# Reading a small helical binder against an RNA 2',3'-cyclic phosphodiesterase

The target is an RNA 2',3'-cyclic phosphodiesterase from a Planctomycetota bacterium. Enzymes of this family carry two conserved histidine motifs at their catalytic site.

Target sequence: MEKLRAFVAVEIDQGIKKRLVDLQEVLKGVECGVKWVEVENIHITLKFLGYIDEANLSAVKDIVKIAITGVSPFCIEFKGVGAFPRPERPRVLTVTVKDTSGSLSRINARLEEEFFGKLGIEKEDRRYSSHLTLGRIKFAKNVTPLVRLMARHSADDFGVERVESVVLMQSQLSPEGPIYTQLEKFYLG

The binder is a 64-residue bundle of short helices joined by loops.

Starting binder sequence: MKLEKAFDYIQDNIPDIIEFFKKYPDLEPLFEKALENEEDLKAYVKLAFKVFGIDEELKEKFGL

Predicted structure:
Amino acid sequence: MEKLRAFVAVEIDQGIKKRLVDLQEVLKGVECGVKWVEVENIHITLKFLGYIDEANLSAVKDIVKIAITGVSPFCIEFKGVGAFPRPERPRVLTVTVKDTSGSLSRINARLEEEFFGKLGIEKEDRRYSSHLTLGRIKFAKNVTPLVRLMARHSADDFGVERVESVVLMQSQLSPEGPIYTQLEKFYLG
Amino acid sequence: MKLEKAFDYIQDNIPDIIEFFKKYPDLEPLFEKALENEEDLKAYVKLAFKVFGIDEELKEKFGL
């Protein structure tokens, strides 16, 4: 019996990706120990599922369909550069995603309910906060200059995207990083 | 050196570390300190390997 590592996500428009790559190139000007996320792998996670049994894949897809039922396409704004756990001591470099419609949070909440109710997958207590990941710090080198440079970009605006779909993704472990496979795309509306 | 490679393997394979820590919250405090000392790095790697279900063959590759 094979298990799949999976997550539900929103894809990033090419125009937004170009602006994100431009920021990554600026930040690379500081020689530091950051592993930058490949542009094709940048995404917004709606829910990380962990391991799921292959036998449950059809049920997983049905849950995603239910979670987006009645949700019309909506706009999100990519604005603000930050870091987890905090800007002055970064481990993960992020861009904030602003969602005035609340649709991302609504879909996340439905995913939490349905995965718990149908597959017993534990709900997360923490509030959903939409973001994307630009890079991860792998070792402490030149972190102070990086923090200063990021502060200059903390209010950058990367634009607006109209979200028309969500995707179910498989993540396979590899020595060079994850191999992502799209298992299914689900259209809103 | 092997411990650092194991850490890189883990980190490279997490799609979104913020959402990942929501699911596996015990990892978060260890991750915050893992870059600063070897003891916390070792603890993080061991727990993360357990969470990822990494088999004995791959553990041997990293000397764990």

The site on the target mixes three kinds of surface. Positive charge comes from Arg5, Lys35, Arg89, Arg91, Arg126, Arg136 and Lys138. Nonpolar and aromatic patches are formed by Phe7, Phe48 and Tyr180, by Phe84 and Val92, and by Leu173 and Pro175. Polar groups, notably Thr45 and His131, lie between them. The starting binder covers this surface mostly with helices 1 and 2 and the loop between them, while helix 3 reaches the arginines at one side.

All the structures here are computer models, and each verdict on binding is a model's estimate from the interface, not a laboratory measurement. Each mutant is compared with the best design so far, which at the outset is the starting binder.

## Helix 1, helix 2 and a distant loop

The first edit is aspartate 12 to glutamate, in helix 1. Asp12 forms salt bridges with the target's Lys35 and Lys138. The mutant ranks worse, so Asp12 stays. The model gives no reliable placement for it, so its new contacts can't be read. Since the charge is unchanged, the longer side chain is the likely source of trouble.

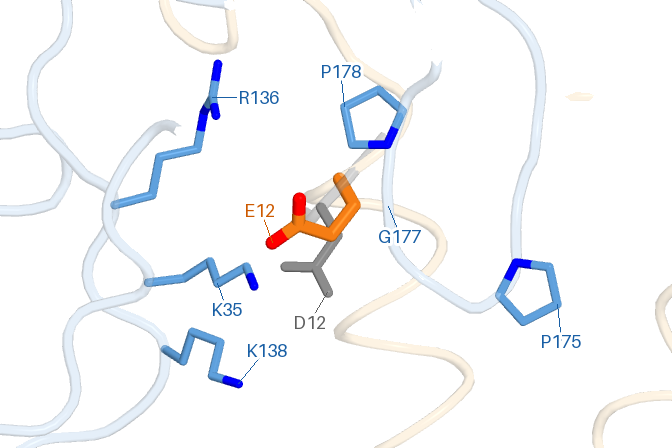
Aspartate 12 to glutamate, with the old side chain gray, the new one orange and target residues, including Lys35 and Lys138, blue. Dashes in these pictures mark polar contacts in a single prediction; only those that persist from model to model count as bonds in the text.

Next comes isoleucine 18 to leucine, in helix 2. Ile18 rests against the target's Phe84 and His131. The prediction puts this mutant far behind, and the best design so far is unchanged. Again the binding arrangement is uncertain. Leucine is just as nonpolar and the same size, so the difference probably lies in the shape of the side chain.

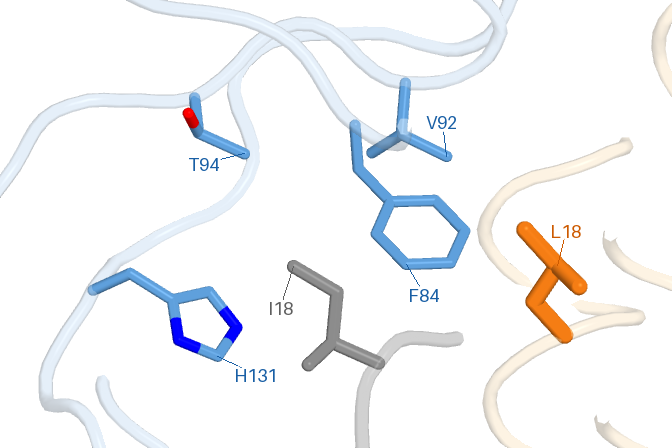
Isoleucine 18 to leucine, laid onto the earlier design's pose, near Phe84, Val92, Thr94 and His131 of the target.

The next mutant carries phenylalanine 20 to tyrosine. Phe20, also in helix 2, sits against the target's Phe48. The edit is predicted to be strongly damaging and is dropped. No trustworthy pose emerges, but tyrosine adds a polar hydroxyl to a contact between two nonpolar rings, which may be the problem.

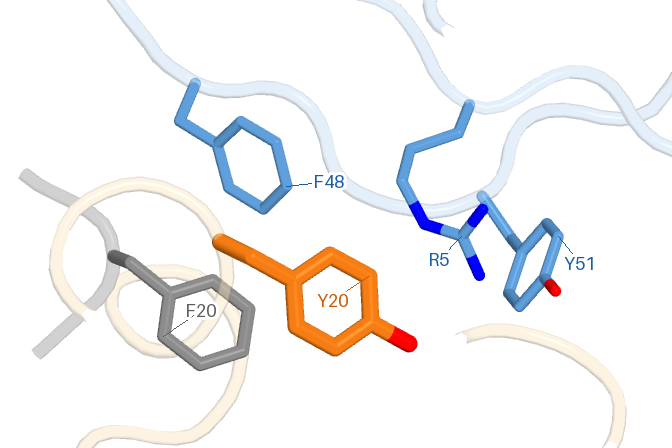
Phenylalanine 20 to tyrosine, laid onto the earlier design's pose, near Arg5, Phe48 and Tyr51 of the target.

Glycine 53 to glutamate falls in the loop after helix 4. Gly53 has no side chain and only comes near the target's Tyr51. This mutant ranks far worse, and glycine is kept. The model can't place the complex with confidence, so the cause is open; one possibility is that the loop has no room for a large, charged side chain.

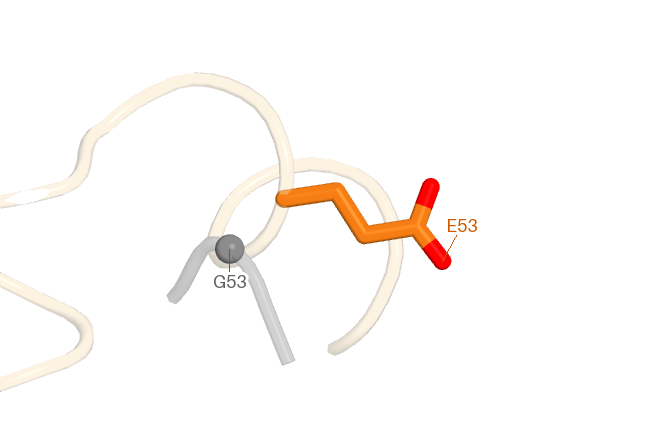
Glycine 53 to glutamate, laid onto the earlier design's pose, with no target residue close enough to be drawn.

Tyrosine 9 to arginine returns to helix 1. Tyr9 lies over the target's Leu173, Ser174 and Pro175. The mutant is a far poorer predicted binder, and Tyr9 remains. Its pose is unreliable, but a plausible reason is that arginine puts a positive charge where an aromatic ring had covered a largely nonpolar patch.

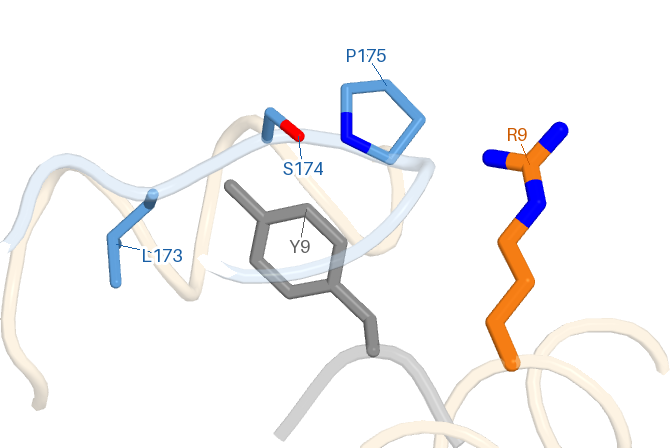
Tyrosine 9 to arginine, laid onto the earlier design's pose, near Leu173, Ser174 and Pro175 of the target.

## The end of helix 1 and the turn beyond it

Asparagine 13 to glutamate is next. Asn13 touches the target's Leu173 and Gly177, and its side chain hydrogen-bonds to the backbone of Ser174. The edit is predicted to be tolerated, with no real change in rank, so it isn't carried forward. Glu13 gains a salt bridge with Arg5 and a hydrogen bond to Tyr51, but the Ser174 bond goes, and the binder's Tyr9 loses its contacts with Ser174 and Pro175. The gains and losses may roughly cancel.

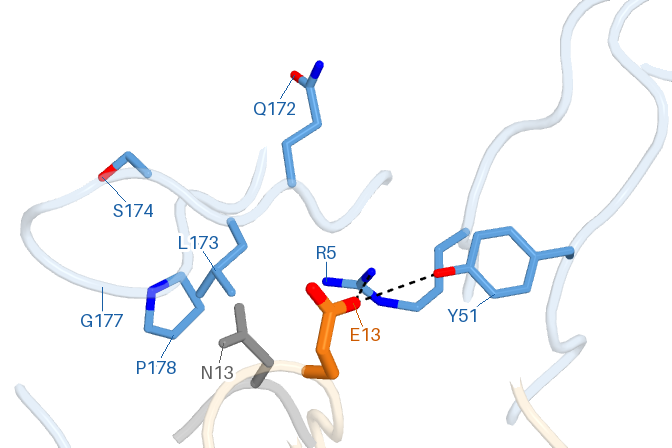
Asparagine 13 to glutamate, near target residues including Arg5, Tyr51, Leu173, Ser174 and Gly177.

Proline 15 to methionine changes the loop between helices 1 and 2. Pro15 sits among the target's Phe7, Phe48 and Tyr180. This mutant comes out level, and proline is retained. Met15 keeps all three contacts and adds Thr45, while elsewhere Asp12 loses its salt bridge with Lys35 and the binder's Phe21 leaves Phe84. One nonpolar side chain seems to replace another at little net gain.

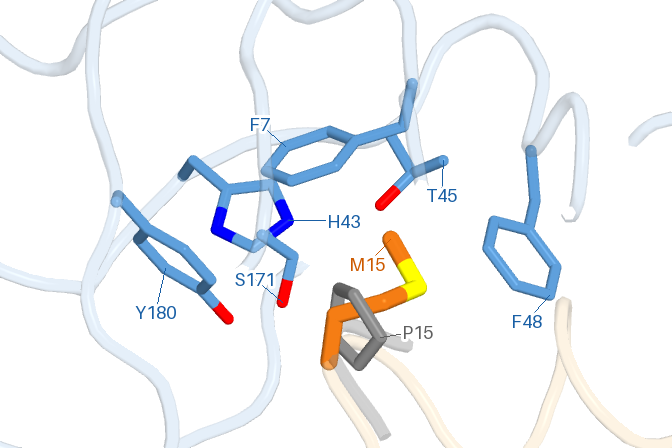
Proline 15 to methionine, near Phe7, His43, Thr45, Phe48, Ser171 and Tyr180 of the target.

Aspartate 8 to proline alters helix 1, where Asp8 forms a salt bridge with the target's Lys138. The mutant is expected to reduce affinity greatly, and Asp8 stays. No dependable pose is available to show what replaces the old contact. Proline has no charge to offer Lys138, and it also tends to disturb a helix when placed within one; either could contribute.

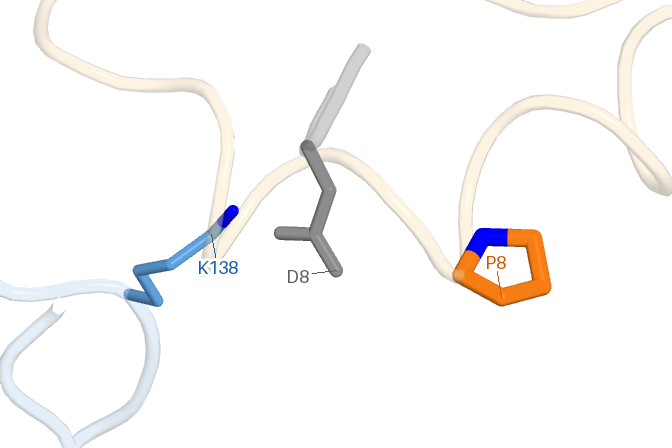
Aspartate 8 to proline, laid onto the earlier design's pose, near Lys138 of the target.

## Along helix 2 and across to helix 3

Glutamate 19 to lysine lies in helix 2. Glu19 touches the target's Thr45, Tyr128 and His131. The prediction places this mutant far behind, so glutamate is kept. The modelled arrangement is too uncertain to interpret. The edit reverses the charge on a site already rich in arginine and lysine, and repulsion is a reasonable suspect.

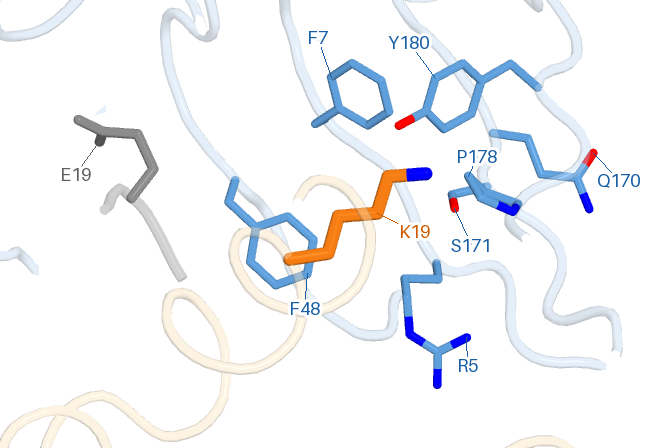
Glutamate 19 to lysine, laid onto the earlier design's pose, with target residues including Arg5, Phe7, Phe48 and Tyr180 drawn.

Glutamate 32 to tryptophan moves to helix 3. Glu32 has only slight contact with the target's Pro85, Arg89 and Arg91. Even so, the mutant ranks far worse and is set aside. Without a clear pose the contacts can't explain this, though the edit removes a negative charge near two arginines and adds a bulky ring.

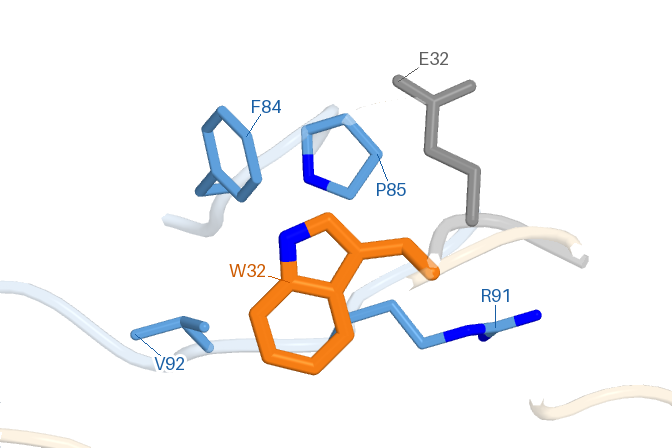
Glutamate 32 to tryptophan, laid onto the earlier design's pose, near Phe84, Pro85, Arg91 and Val92 of the target.

Isoleucine 17 to proline affects the first residue of helix 2, where Ile17 rests on the target's Val92. This mutant is a better predicted binder and becomes the best design so far, so Pro17 is carried forward. Pro17 keeps Val92 and adds Arg136. Elsewhere the exchange is mixed: the binder's Leu35 reaches Ile137 and its Phe7 reaches Lys138, but Tyr9 loses Leu173 and Phe52 loses Arg5. Proline is rigid and well suited to the start of a helix, so it may steady this turn.

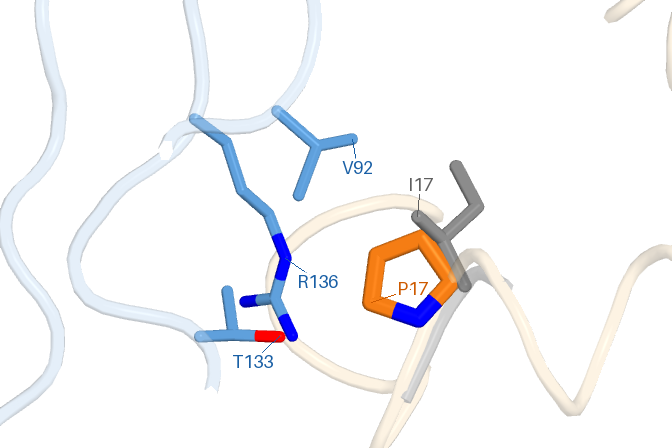
Isoleucine 17 to proline, near Val92, Thr133 and Arg136 of the target.

## The loop between helices 1 and 2

Aspartate 16 to isoleucine is made with Pro17 in place. Asp16 hydrogen-bonds to the target's Thr45 and His131. The edit is predicted to be severely damaging, and Asp16 remains. The new pose can't be trusted, but a nonpolar isoleucine side chain can't replace those hydrogen bonds.

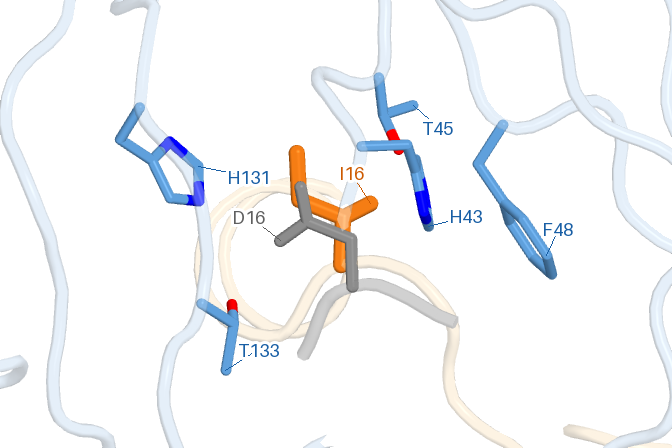
Aspartate 16 to isoleucine, near His43, Thr45, Phe48, His131 and Thr133 of the target.

Proline 15 to glutamate revisits the position next door, where proline touches Phe7, Phe48 and Tyr180. The mutant is expected to enhance affinity, and Glu15 joins Pro17 in the best design so far. Glu15 keeps the old contacts and adds a salt bridge with Arg5 and a hydrogen bond to Ser171. Tyr9 also regains Leu173, and the binder's Glu32 pairs with Arg91, although Glu28 loses Phe84. The likeliest reason is that a negative charge now meets Arg5, which methionine could not offer.

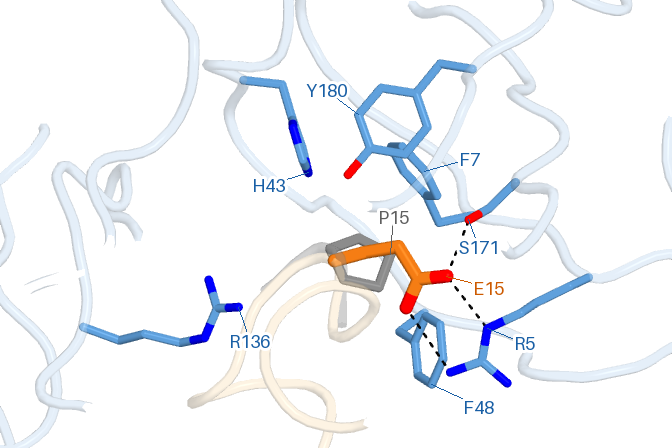
Proline 15 to glutamate, near target residues including Arg5, Phe7, Phe48, Ser171 and Tyr180.

## The arginine side and the Phe48 patch

Glutamate 28 to aspartate is in helix 3, where Glu28 forms a salt bridge with the target's Arg126. The mutant holds its rank without improving it, and Glu28 is kept. Asp28 pairs with Arg91 instead, while Leu35 of the binder gives up its contact with that arginine. The charge is preserved, and a neighbouring arginine can apparently serve as its partner.

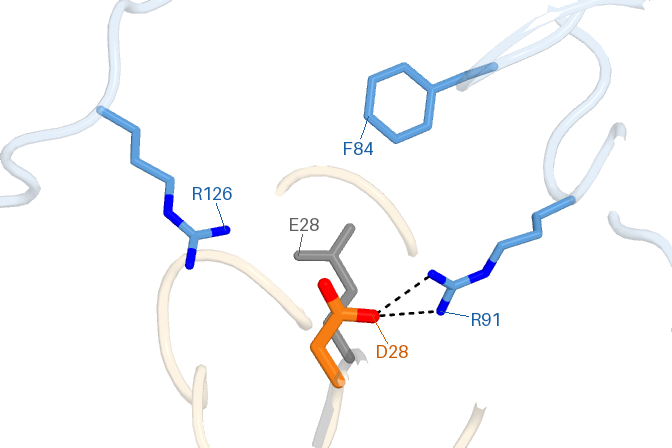
Glutamate 28 to aspartate, near Phe84, Arg91 and Arg126 of the target.

Phenylalanine 20 to leucine tests helix 2 again at the residue facing Phe48. It makes no appreciable difference in the prediction, so phenylalanine stays. Leu20 still touches Phe48, though Glu32 loses its salt bridge with Arg91. Unlike tyrosine, leucine keeps this position free of polar groups, which may be why it is accepted.

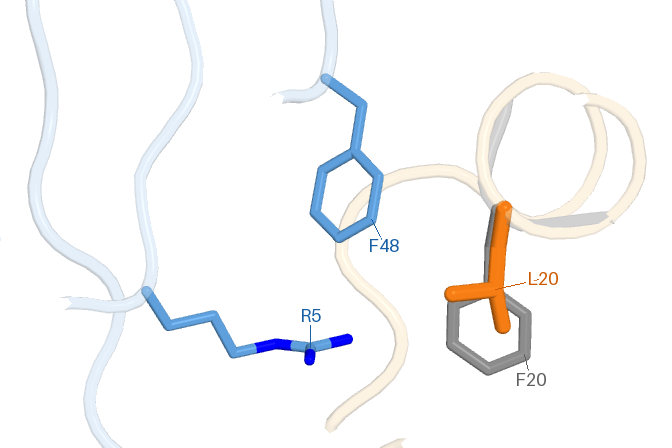
Phenylalanine 20 to leucine, near Arg5 and Phe48 of the target.

## Helix 1 and helix 2 once more

Asparagine 13 to aspartate returns to the end of helix 1. Asn13 still touches Leu173 and Gly177 and bonds to the Ser174 backbone. This mutant ranks far worse, and asparagine is retained. Asp13 keeps Leu173, and its backbone hydrogen-bonds to Arg5, but the side chain's bond to Ser174 is lost. Unlike Glu13, it gains no salt bridge with Arg5. That may count against it, though the contacts don't fully explain so large a drop.

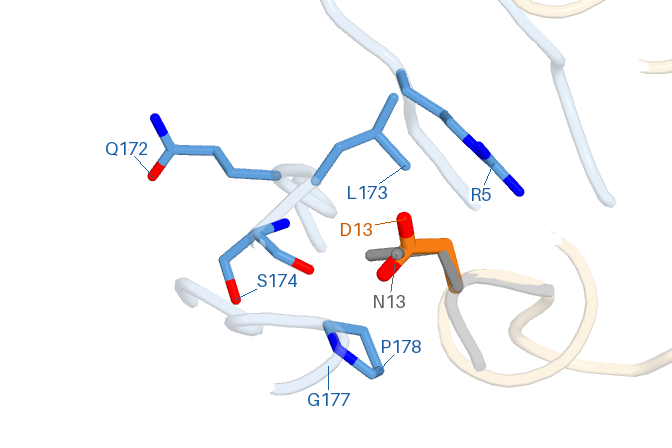
Asparagine 13 to aspartate, near target residues including Arg5, Leu173, Ser174 and Gly177.

Isoleucine 18 to serine goes back to the residue that now touches Phe84, Val92 and His131. The mutant falls far behind in the prediction, and Ile18 stays. Its pose is unclear, but serine is smaller and polar, a poor substitute for a nonpolar side chain beside Phe84 and Val92.

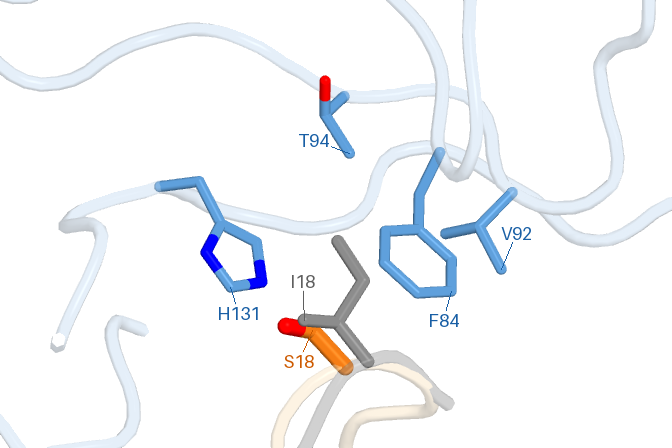
Isoleucine 18 to serine, near Phe84, Val92, Thr94 and His131 of the target.

Tyrosine 9 to phenylalanine removes only a hydroxyl from the ring over Leu173, Ser174 and Pro175. The edit is predicted to be advantageous, and Phe9 is carried forward. It keeps all three contacts, and the binder's Ile54 and Phe62 now reach Leu173, with Phe62 also touching Pro175. A less polar ring probably suits this patch better, as the hydroxyl had no recorded partner.

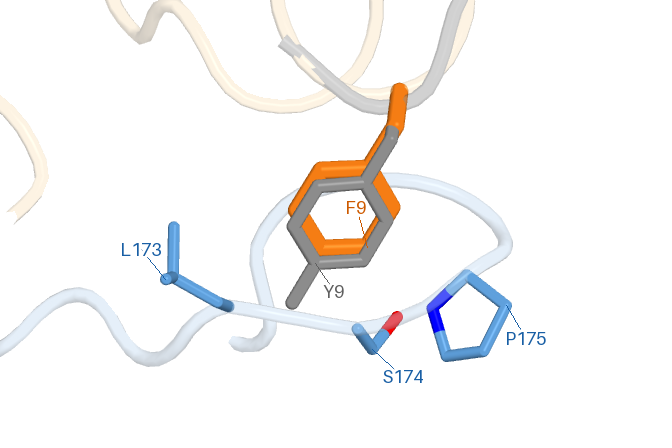
Tyrosine 9 to phenylalanine, near Leu173, Ser174 and Pro175 of the target.

## The resulting design

The best design overall combines proline 17, glutamate 15 and phenylalanine 9. It ranks far better than the starting binder, and its modelled interface is confident. Whether it binds in reality is unknown.

Final binder sequence: MKLEKAFDFIQDNIEDPIEFFKKYPDLEPLFEKALENEEDLKAYVKLAFKVFGIDEELKEKFGL

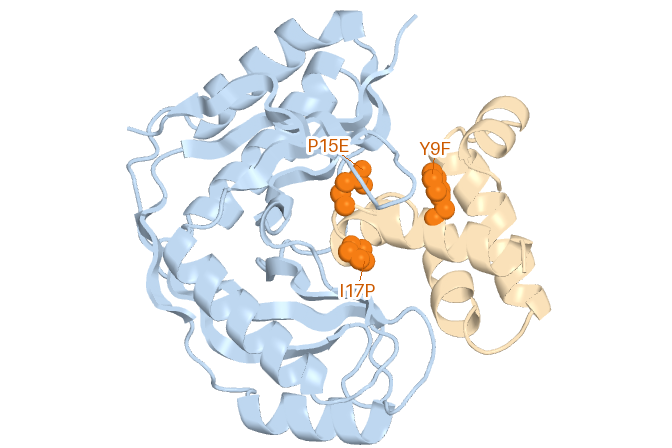
The whole final complex, with the target pale blue, the binder pale orange and the side chains that differ from the start shown as orange spheres.

## What this target wants from a binder

The predictions favor negative charge placed precisely against the target's lysines and arginines. Asp8 and Asp12 serve Lys138, with Asp12 also reaching Lys35, and Glu15 serves Arg5. Length matters at position 12, where glutamate ranks worse, but not noticeably at position 28, where either acid finds an arginine. Lysine at position 19 and tryptophan at position 32 are both predicted to be costly.

The nonpolar patches call for clean nonpolar side chains. Position 9 favors phenylalanine over tyrosine and does badly with arginine. Position 20 accepts phenylalanine or leucine but not tyrosine. Position 18 is stricter: isoleucine is favored over both leucine and serine, so shape as well as polarity seems to count.

The turn between helices 1 and 2 has its own needs. Asp16 should keep its hydrogen bonds to Thr45 and His131, and proline is favored at position 17, at the start of helix 2, but not at position 8, within helix 1. At position 13, asparagine is the safe choice. Glutamate was tolerated there in the starting binder and aspartate did poorly later, but the surrounding sequence had changed in between, so the two aren't strictly comparable. Finally, Gly53 is best left alone, even though it contributes little direct contact.